# Mutating a minibinder against a DUF5329 domain-containing protein

The target is a DUF5329 domain-containing protein from Sphaerotilaceae.

Target sequence: MRPSLSPIFLAVAFSASLAVPMSAWADPLPPGAKAEVTALLGKLTASSCEFNRNGDWHSAAEAKSHLERKLSYLEDKNLVKTAEQFIERGASKSSMSGKPYLVRCGGAAPVESKTWLTRELAAVRAAGKGASAPSPSR

Starting binder sequence: DPDAFTDEDQADFLLALLDLIDNIPSIIRKLIRYLLEAGPSEEEAEAAIQLALQQIQDNIDLFFKVFNANREERIEARKAAAQ

In silico complex, binder last:
Amino acid sequence: MRPSLSPIFLAVAFSASLAVPMSAWADPLPPGAKAEVTALLGKLTASSCEFNRNGDWHSAAEAKSHLERKLSYLEDKNLVKTAEQFIERGASKSSMSGKPYLVRCGGAAPVESKTWLTRELAAVRAAGKGASAPSPSR
Amino acid sequence: DPDAFTDEDQADFLLALLDLIDNIPSIIRKLIRYLLEAGPSEEEAEAAIQLALQQIQDNIDLFFKVFNANREERIEARKAAAQ
Repeated sequence: MRPSLSPIFLAVAFSASLAVPMSAWADPLPPGAKAEVTALLGKLTASSCEFNRNGDWHSAAEAKSHLERKLSYLEDKNLVKTAEQFIERGASKSSMSGKPYLVRCGGAAPVESKTWLTRELAAVRAAGKGASAPSPSR
Repeated sequence: DPDAFTDEDQADFLLALLDLIDNIPSIIRKLIRYLLEAGPSEEEAEAAIQLALQQIQDNIDLFFKVFNANREERIEARKAAAQ
């Protein structure tokens, strides 16, 4: 008997894949907050920042991957609703040791990840206020 | 039930486990760098390996210590809220 995994199954699978792939059936952040967190993690990689966890420096790519795994699990448990909550619960300090995470970018002195991410969140929000919203310089 | 293993306990456990697991490659990478670059004697290499193993064990011990302490605080908070 030759199974017919034929065009009908492929068409259904193709239609499902056109329905925007998402992180599984997790209980996700609201779309606005998800966009903000995505932008924050993009700033790490775009700036080539390093990320200190428990005394060791990691690349921006390693940091992004680590924080994305934490975000995914917090979403799965419905424990995060805002970018601020993600910064506090997942990106401020080691869940293993309680030690603060640090960020350093482009040879600058390290700062606490909570401070850095909070500042960058404000910048993300300022940029999102519209095309005609300039940097404040009044 | 204040002693239940809640979704928050599970999340805290897995978040802490992610940190633990992601720390181990750093320890191993530092060990390998030392062995390749410093050219240690056999005795020095063995001591460095033993130190790296102890660091991994110390990380495991810290993981349980912090997780259990945090969970105890959440249990006490739930008991207080239920009273």

All structures and binding changes described here were computed by a model, not measured.

## Step 1: L14F and N23D

Together, the binder mutations L14F and N23D were predicted to be advantageous, and this design became the running best. In the binder's first helix, F14 lay against target Y73, as the leucine had. N23 had hydrogen-bonded to target R53 and N54. D23 kept the bond to N54 and used its negative charge to form a salt bridge with R53, while binder D19 lost its own bridge to that arginine. The new charge pair may have helped, but the two mutations were not tested separately.

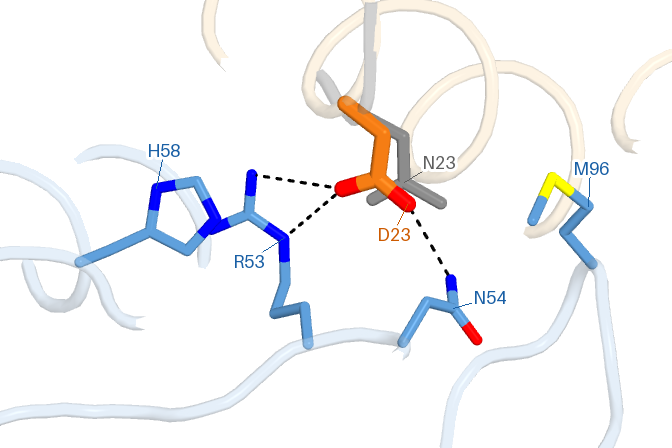
N23D near target R53, N54, H58 and M96, with the old binder overlaid on the new pose; the old side chain is gray, the new one orange and the target's residues blue. Only one of the repeated predictions is pictured each time, with dashes for its possible hydrogen bonds; some don't hold up in repeat predictions, and the text doesn't count them.

## Step 2: L15Y

L15Y ranked worse than the running best and was dropped. In the first helix, L15 had rested against target K70 and L74. The tyrosine also reached target Y73, R89 and G90 and hydrogen-bonded to the backbone of K70. However, binder D19 lost its hydrogen bond to the backbone of target S95, even as binder D12 gained one to that serine. The larger ring may have unsettled its neighbours enough to outweigh its extra contacts.

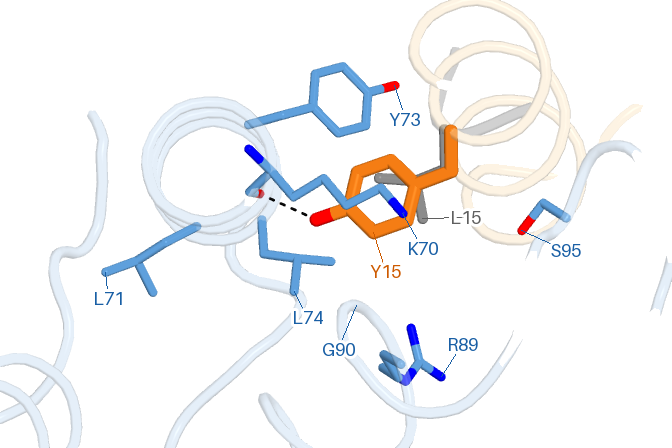
L15Y among target K70, Y73, L74, R89, G90 and S95.

## Step 3: L53E

L53E was predicted to be tolerated, with no real gain, and was not kept. L53, in the binder's second helix, had made no consistent contact with the target. The glutamate hydrogen-bonded to target S6 and touched I8, while binder I21, I24 and I28 met target F14, A11 and I8, respectively. These additions near the target's N-terminus apparently counted for little.

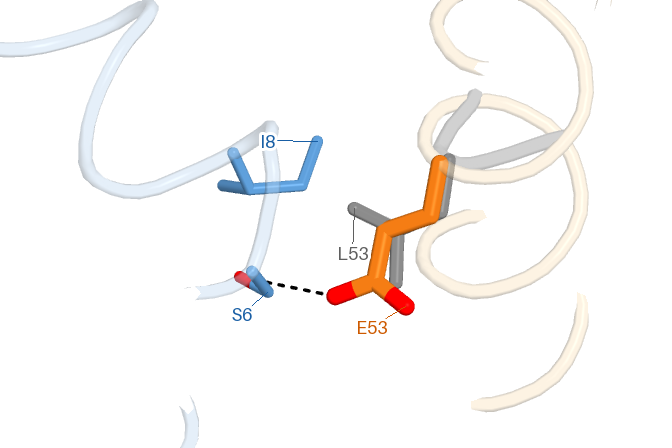
L53E beside target S6 and I8, with the old binder overlaid on the new pose.

## Step 4: F14H

F14H was expected to give a stronger binder and became the running best. Histidine lay against target Y73 just as phenylalanine had, and neighbouring binder L15 now touched Y73 too. A smaller, more polar side chain may have suited this spot or left more room for L15, although the contacts alone did not settle the reason.

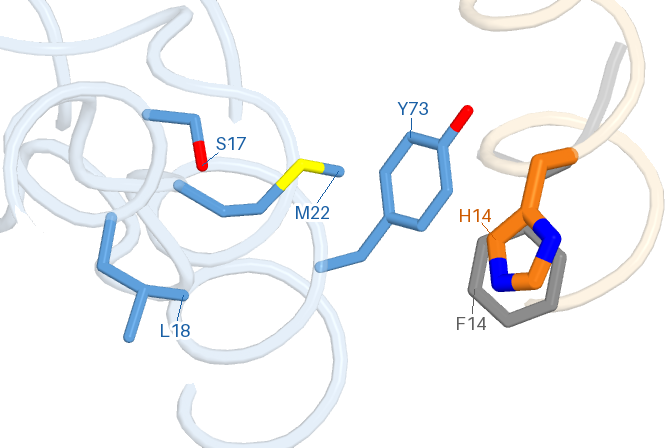
F14H with target S17, L18, M22 and Y73.

## Step 5: A11E and L15I

The pair A11E and L15I ranked about level with the running best, so neither was carried forward. Binder A11, in the first helix, had only grazed target Y73 and L79, whereas the longer glutamate settled against L79. I15 kept the leucine's contacts with target Y73 and L74 but lost K70, against which binder D19 now packed. Both mutations may have been neutral, or their effects may have cancelled.

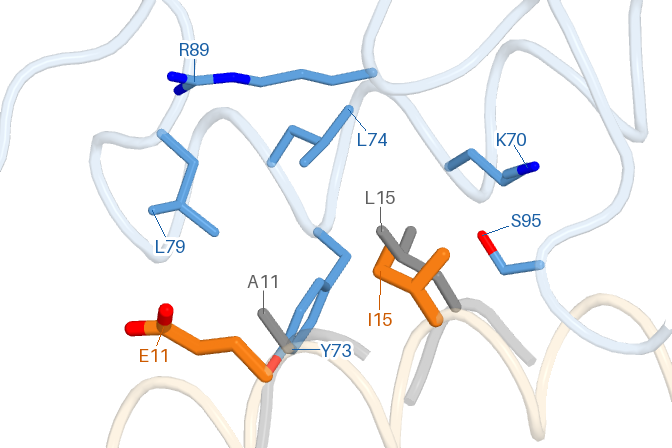
A11E and L15I near target K70, Y73, L74, L79, R89 and S95.

## Step 6: V66F

V66F was expected to hurt binding and was discarded. From the binder's second helix, V66 had sat against M96 and S97 in a target loop. Phenylalanine kept both contacts and added S95 and G98, and binder D19 gained a hydrogen bond to target S94. The contacts showed no obvious defect, but the loop may have accommodated a compact side chain more easily than a broad ring.

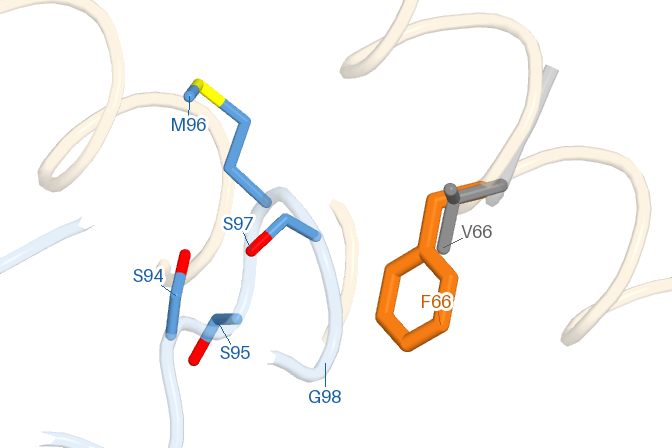
V66F against the target loop from S94 to G98.

## Step 7: D19N and D23Y

Combining D19N with D23Y was predicted to be severely damaging, and the running best stood. Binder D19 had formed a salt bridge with target K70 and hydrogen bonds to H66, Y101 and the backbone of S95. Binder D23 had paired with target R53 and N54. The mutant could not be placed reliably on the target, so its contacts were unknown. Removing two negative charges from a positively charged patch was a plausible cause, though the bulk of the tyrosine could also have contributed.

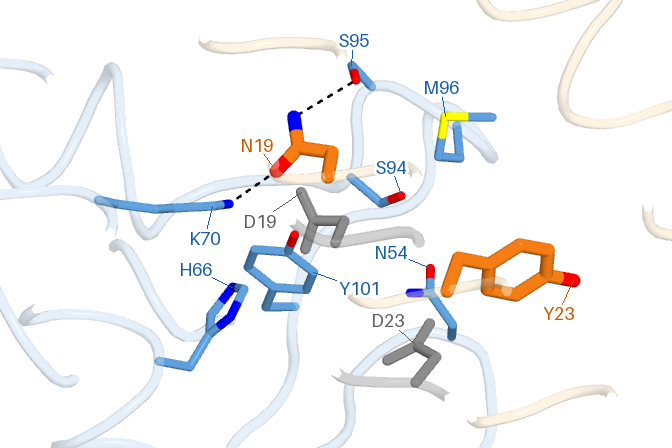
D19N and D23Y in an uncertain pose near target N54, H66, K70, S94 to M96 and Y101.

## Step 8: S26T

S26T left the ranking essentially unchanged and was not adopted. S26, in the binder's first helix, had hydrogen-bonded to D56 on a target strand. Threonine also carries a hydroxyl, but here it simply rested against D56. The serine's hydrogen bond therefore seemed dispensable.

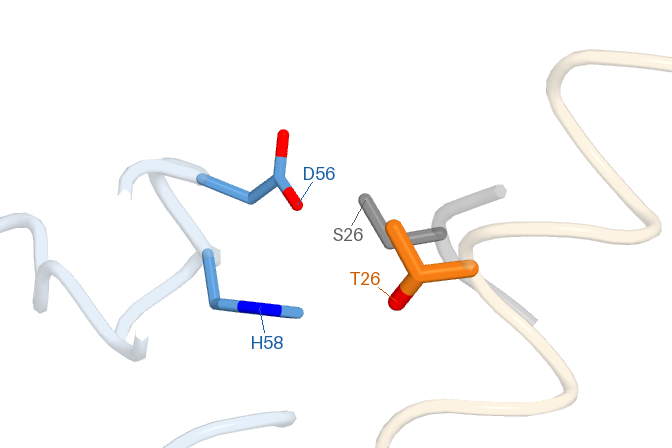
S26T next to target D56 and H58.

## Step 9: D19S and V66I

The design carrying D19S and V66I was expected to be a much weaker binder and was set aside. Binder I66 touched target M96 and S97 just as valine had. The short, uncharged S19 touched only M96, giving up the aspartate's salt bridge to target K70 and its hydrogen bonds to H66, Y101 and the S95 backbone. Those losses pointed to D19S as the likelier cause, although a cost from V66I could not be excluded.

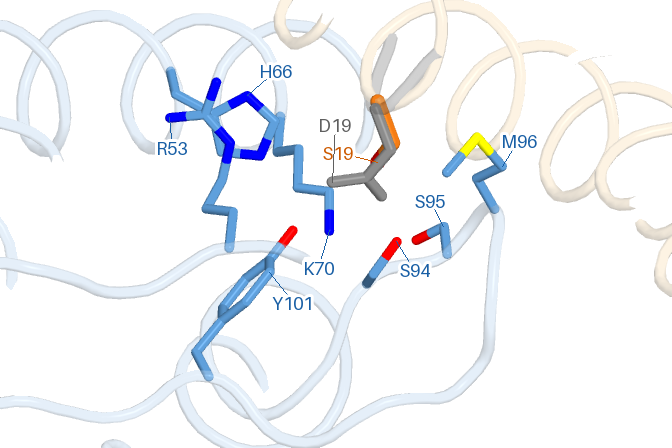
D19S with target R53, H66, K70, S94 to M96 and Y101.

## Step 10: A16N

A16N ranked far below the running best and was not kept. In the first helix, A16 had placed its methyl group against target S95. Asparagine kept that contact and added a hydrogen bond, but binder D19 lost contact with target S94, and binder V66 with target S97. The larger side chain probably disturbed the close fit against this loop, a cost that the new hydrogen bond did not repay.

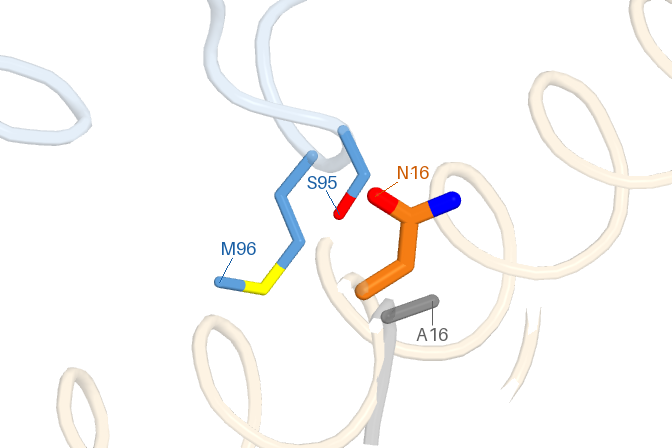
A16N facing target S95 and M96.

## Step 11: L18I

L18I was predicted to help and became the running best. At this position in the binder's first helix, both leucine and isoleucine lay against target R69 and K70. Although charged at their tips, arginine and lysine have hydrocarbon stems on which a nonpolar side chain can rest. Isoleucine branches closer to the backbone and may have fitted those stems better, but the unchanged contacts did not explain the gain.

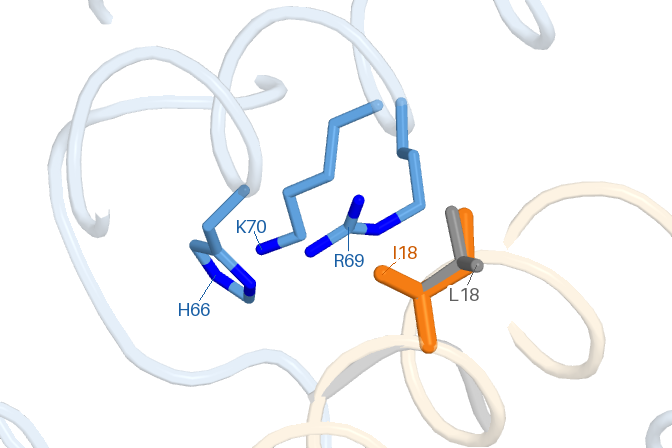
L18I near target H66, R69 and K70, with the old binder overlaid on the new pose.

## Step 12: H14Q

H14Q made no appreciable difference to predicted binding, so histidine stayed. Glutamine took over the same contact with target Y73. An aromatic ring thus seemed unnecessary at binder position 14. With histidine ranking above phenylalanine and glutamine matching histidine, the position appeared to suit a medium-sized polar side chain.

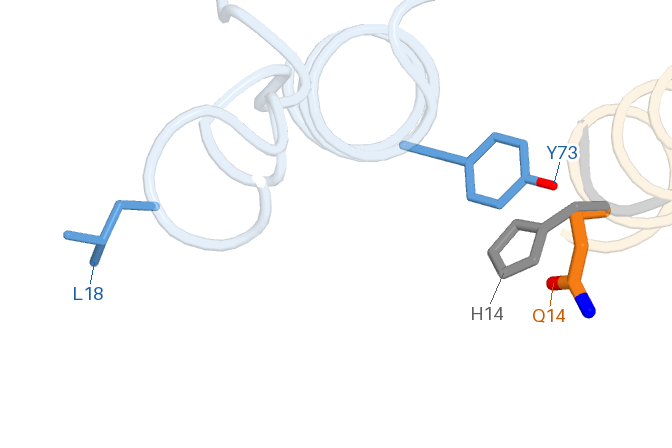
H14Q beside target L18 and Y73.

## Step 13: L20N and N59A

L20N and N59A together were expected to hurt binding badly, and both were dropped. L20 in the binder's first helix and N59 in its second had each pressed against target M96. The model found no dependable arrangement for the mutant complex. Making one side chain polar and shortening the other may have removed the methionine's seat between the helices, but the loss could not be assigned to either mutation alone.

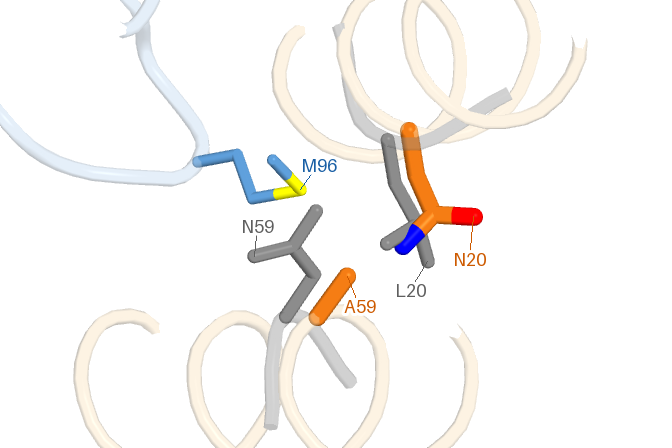
L20N and N59A in an uncertain pose near target M96.

## Step 14: L17I and K30H

With L17I and K30H, the design ranked about the same as the running best, which was retained. Both lay in the binder's first helix, where position 17 had no lasting target contact before or after. K30 had formed a salt bridge with target D56, and histidine replaced it with a hydrogen bond. A full positive charge did not appear essential there.

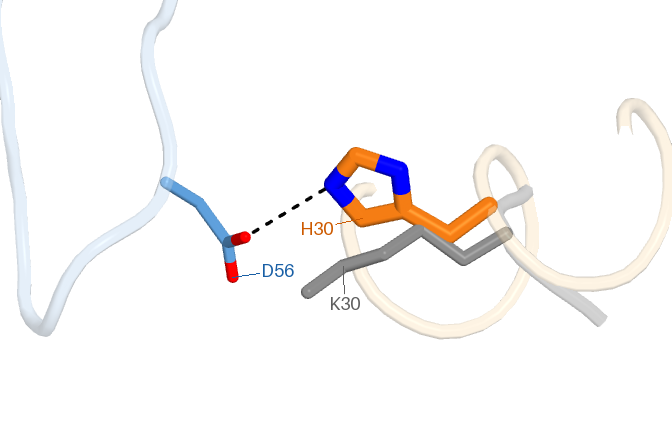
K30H facing target D56.

## Step 15: L51A

L51A was predicted to be neutral and was not carried forward. Neither leucine nor alanine at this position in the binder's second helix made steady contact with the target, consistent with the unchanged ranking.

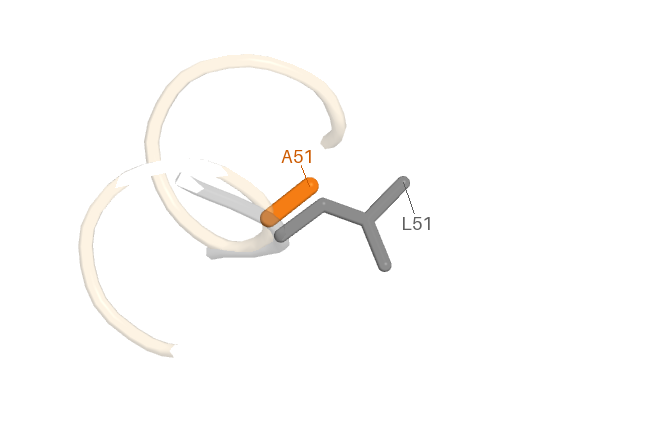
L51A, with no target residue close enough to be drawn.

## Step 16: I18Q

I18Q was predicted to be damaging, and isoleucine stayed. Glutamine still lay against target R69 and K70, but binder L15 lost its contact with target L74, while binder D19 gained one with target S95. A polar amide was probably a poorer partner for the two hydrocarbon stems. Together with step 11, this suggested that both nonpolar character and shape mattered at position 18.

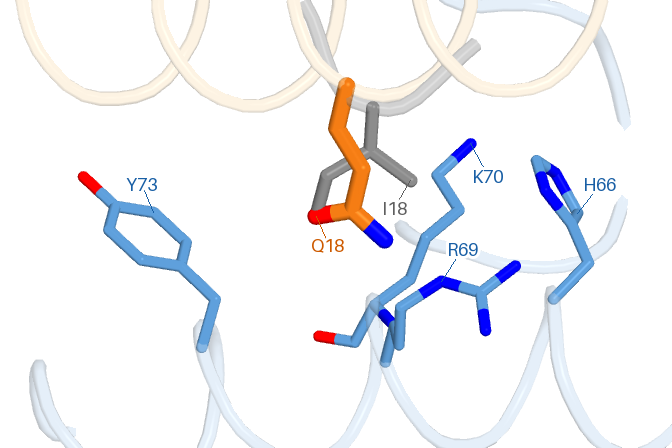
I18Q among target H66, R69, K70 and Y73.

## Step 17: R29N

R29N was predicted to be tolerated but offered no advantage, so it was not kept. R29, in the binder's first helix, had formed a salt bridge with target E62. The shorter asparagine made no consistent target contact, while binder F63 gained one with target M96. The bridge may have contributed little, as is common for charge pairs exposed to water.

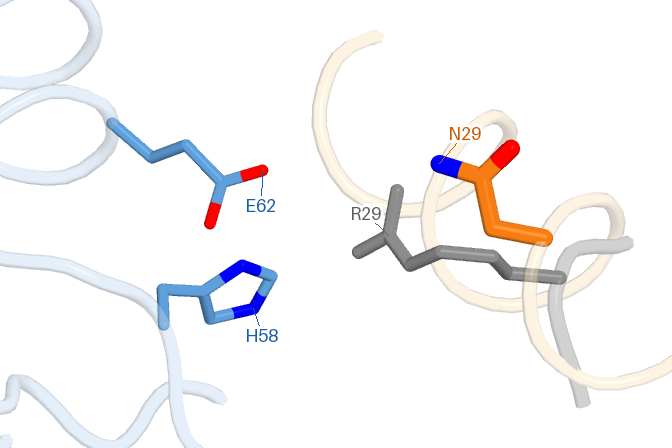
R29N near target H58 and E62.

## Step 18: I21F

I21F ranked on a par with the running best and was not adopted. I21, in the binder's first helix, had only brushed target S15, and phenylalanine found no steady partner. The added bulk apparently offered nothing to the interface.

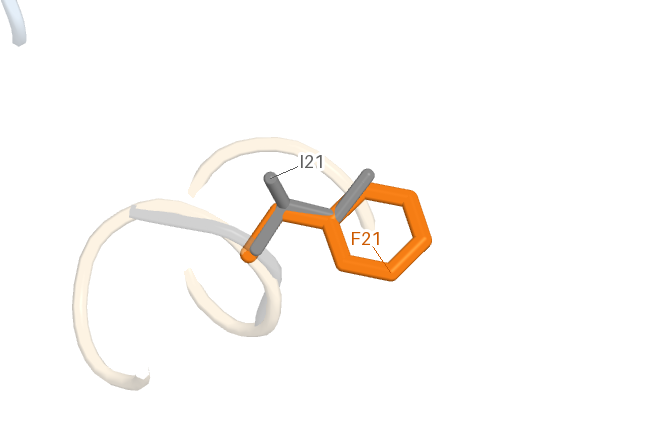
I21F, with the old binder overlaid on the new pose and no target residue close enough to be drawn.

## The final design

The best design overall came from step 11 and differed from the start by L14H (by way of phenylalanine), L18I and N23D. It ranked far better than the starting binder, and its interface was predicted with confidence.

Final binder sequence: DPDAFTDEDQADFHLALIDLIDDIPSIIRKLIRYLLEAGPSEEEAEAAIQLALQQIQDNIDLFFKVFNANREERIEARKAAAQ

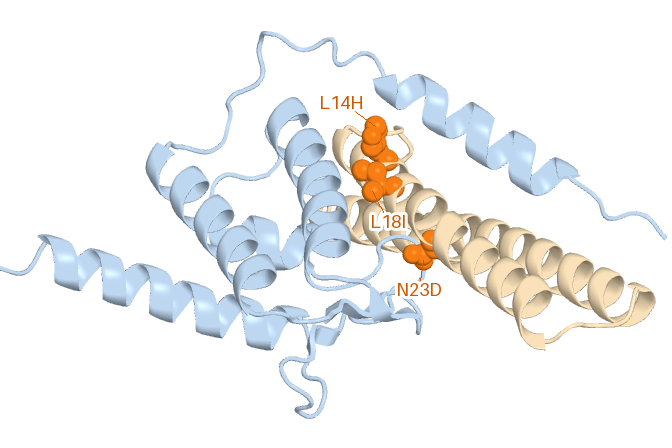
The whole final complex, with the target pale blue, the binder pale orange and the side chains that differ from the start as orange spheres.

## What this target wants from a binder

The predictions favored acidic side chains on the binder's first helix: D19 at target K70, H66 and Y101, and D23 at target R53 and N54. The evidence for both came from paired mutations. Binder D22 also engaged target H66 and R69 but was never varied.

Along the target helix spanning R69 to L74, they favored isoleucine at binder position 18, an aliphatic residue such as leucine at 15, and polar histidine or glutamine at 14. Against the target loop from S94 to S97, they favored keeping binder A16 small and V66 compact, with L20 and N59 cradling target M96. Binder positions 21, 26, 29, 30, 51 and 53 accepted the substitutions tried.

The changes to avoid, according to the predictions, were bulky rings at binder positions 15 and 66, asparagine at 16, glutamine at 18, and probably any loss of the D19 charge or the packing around target M96. Preserving the close fit at these sites appeared to matter more than adding contacts.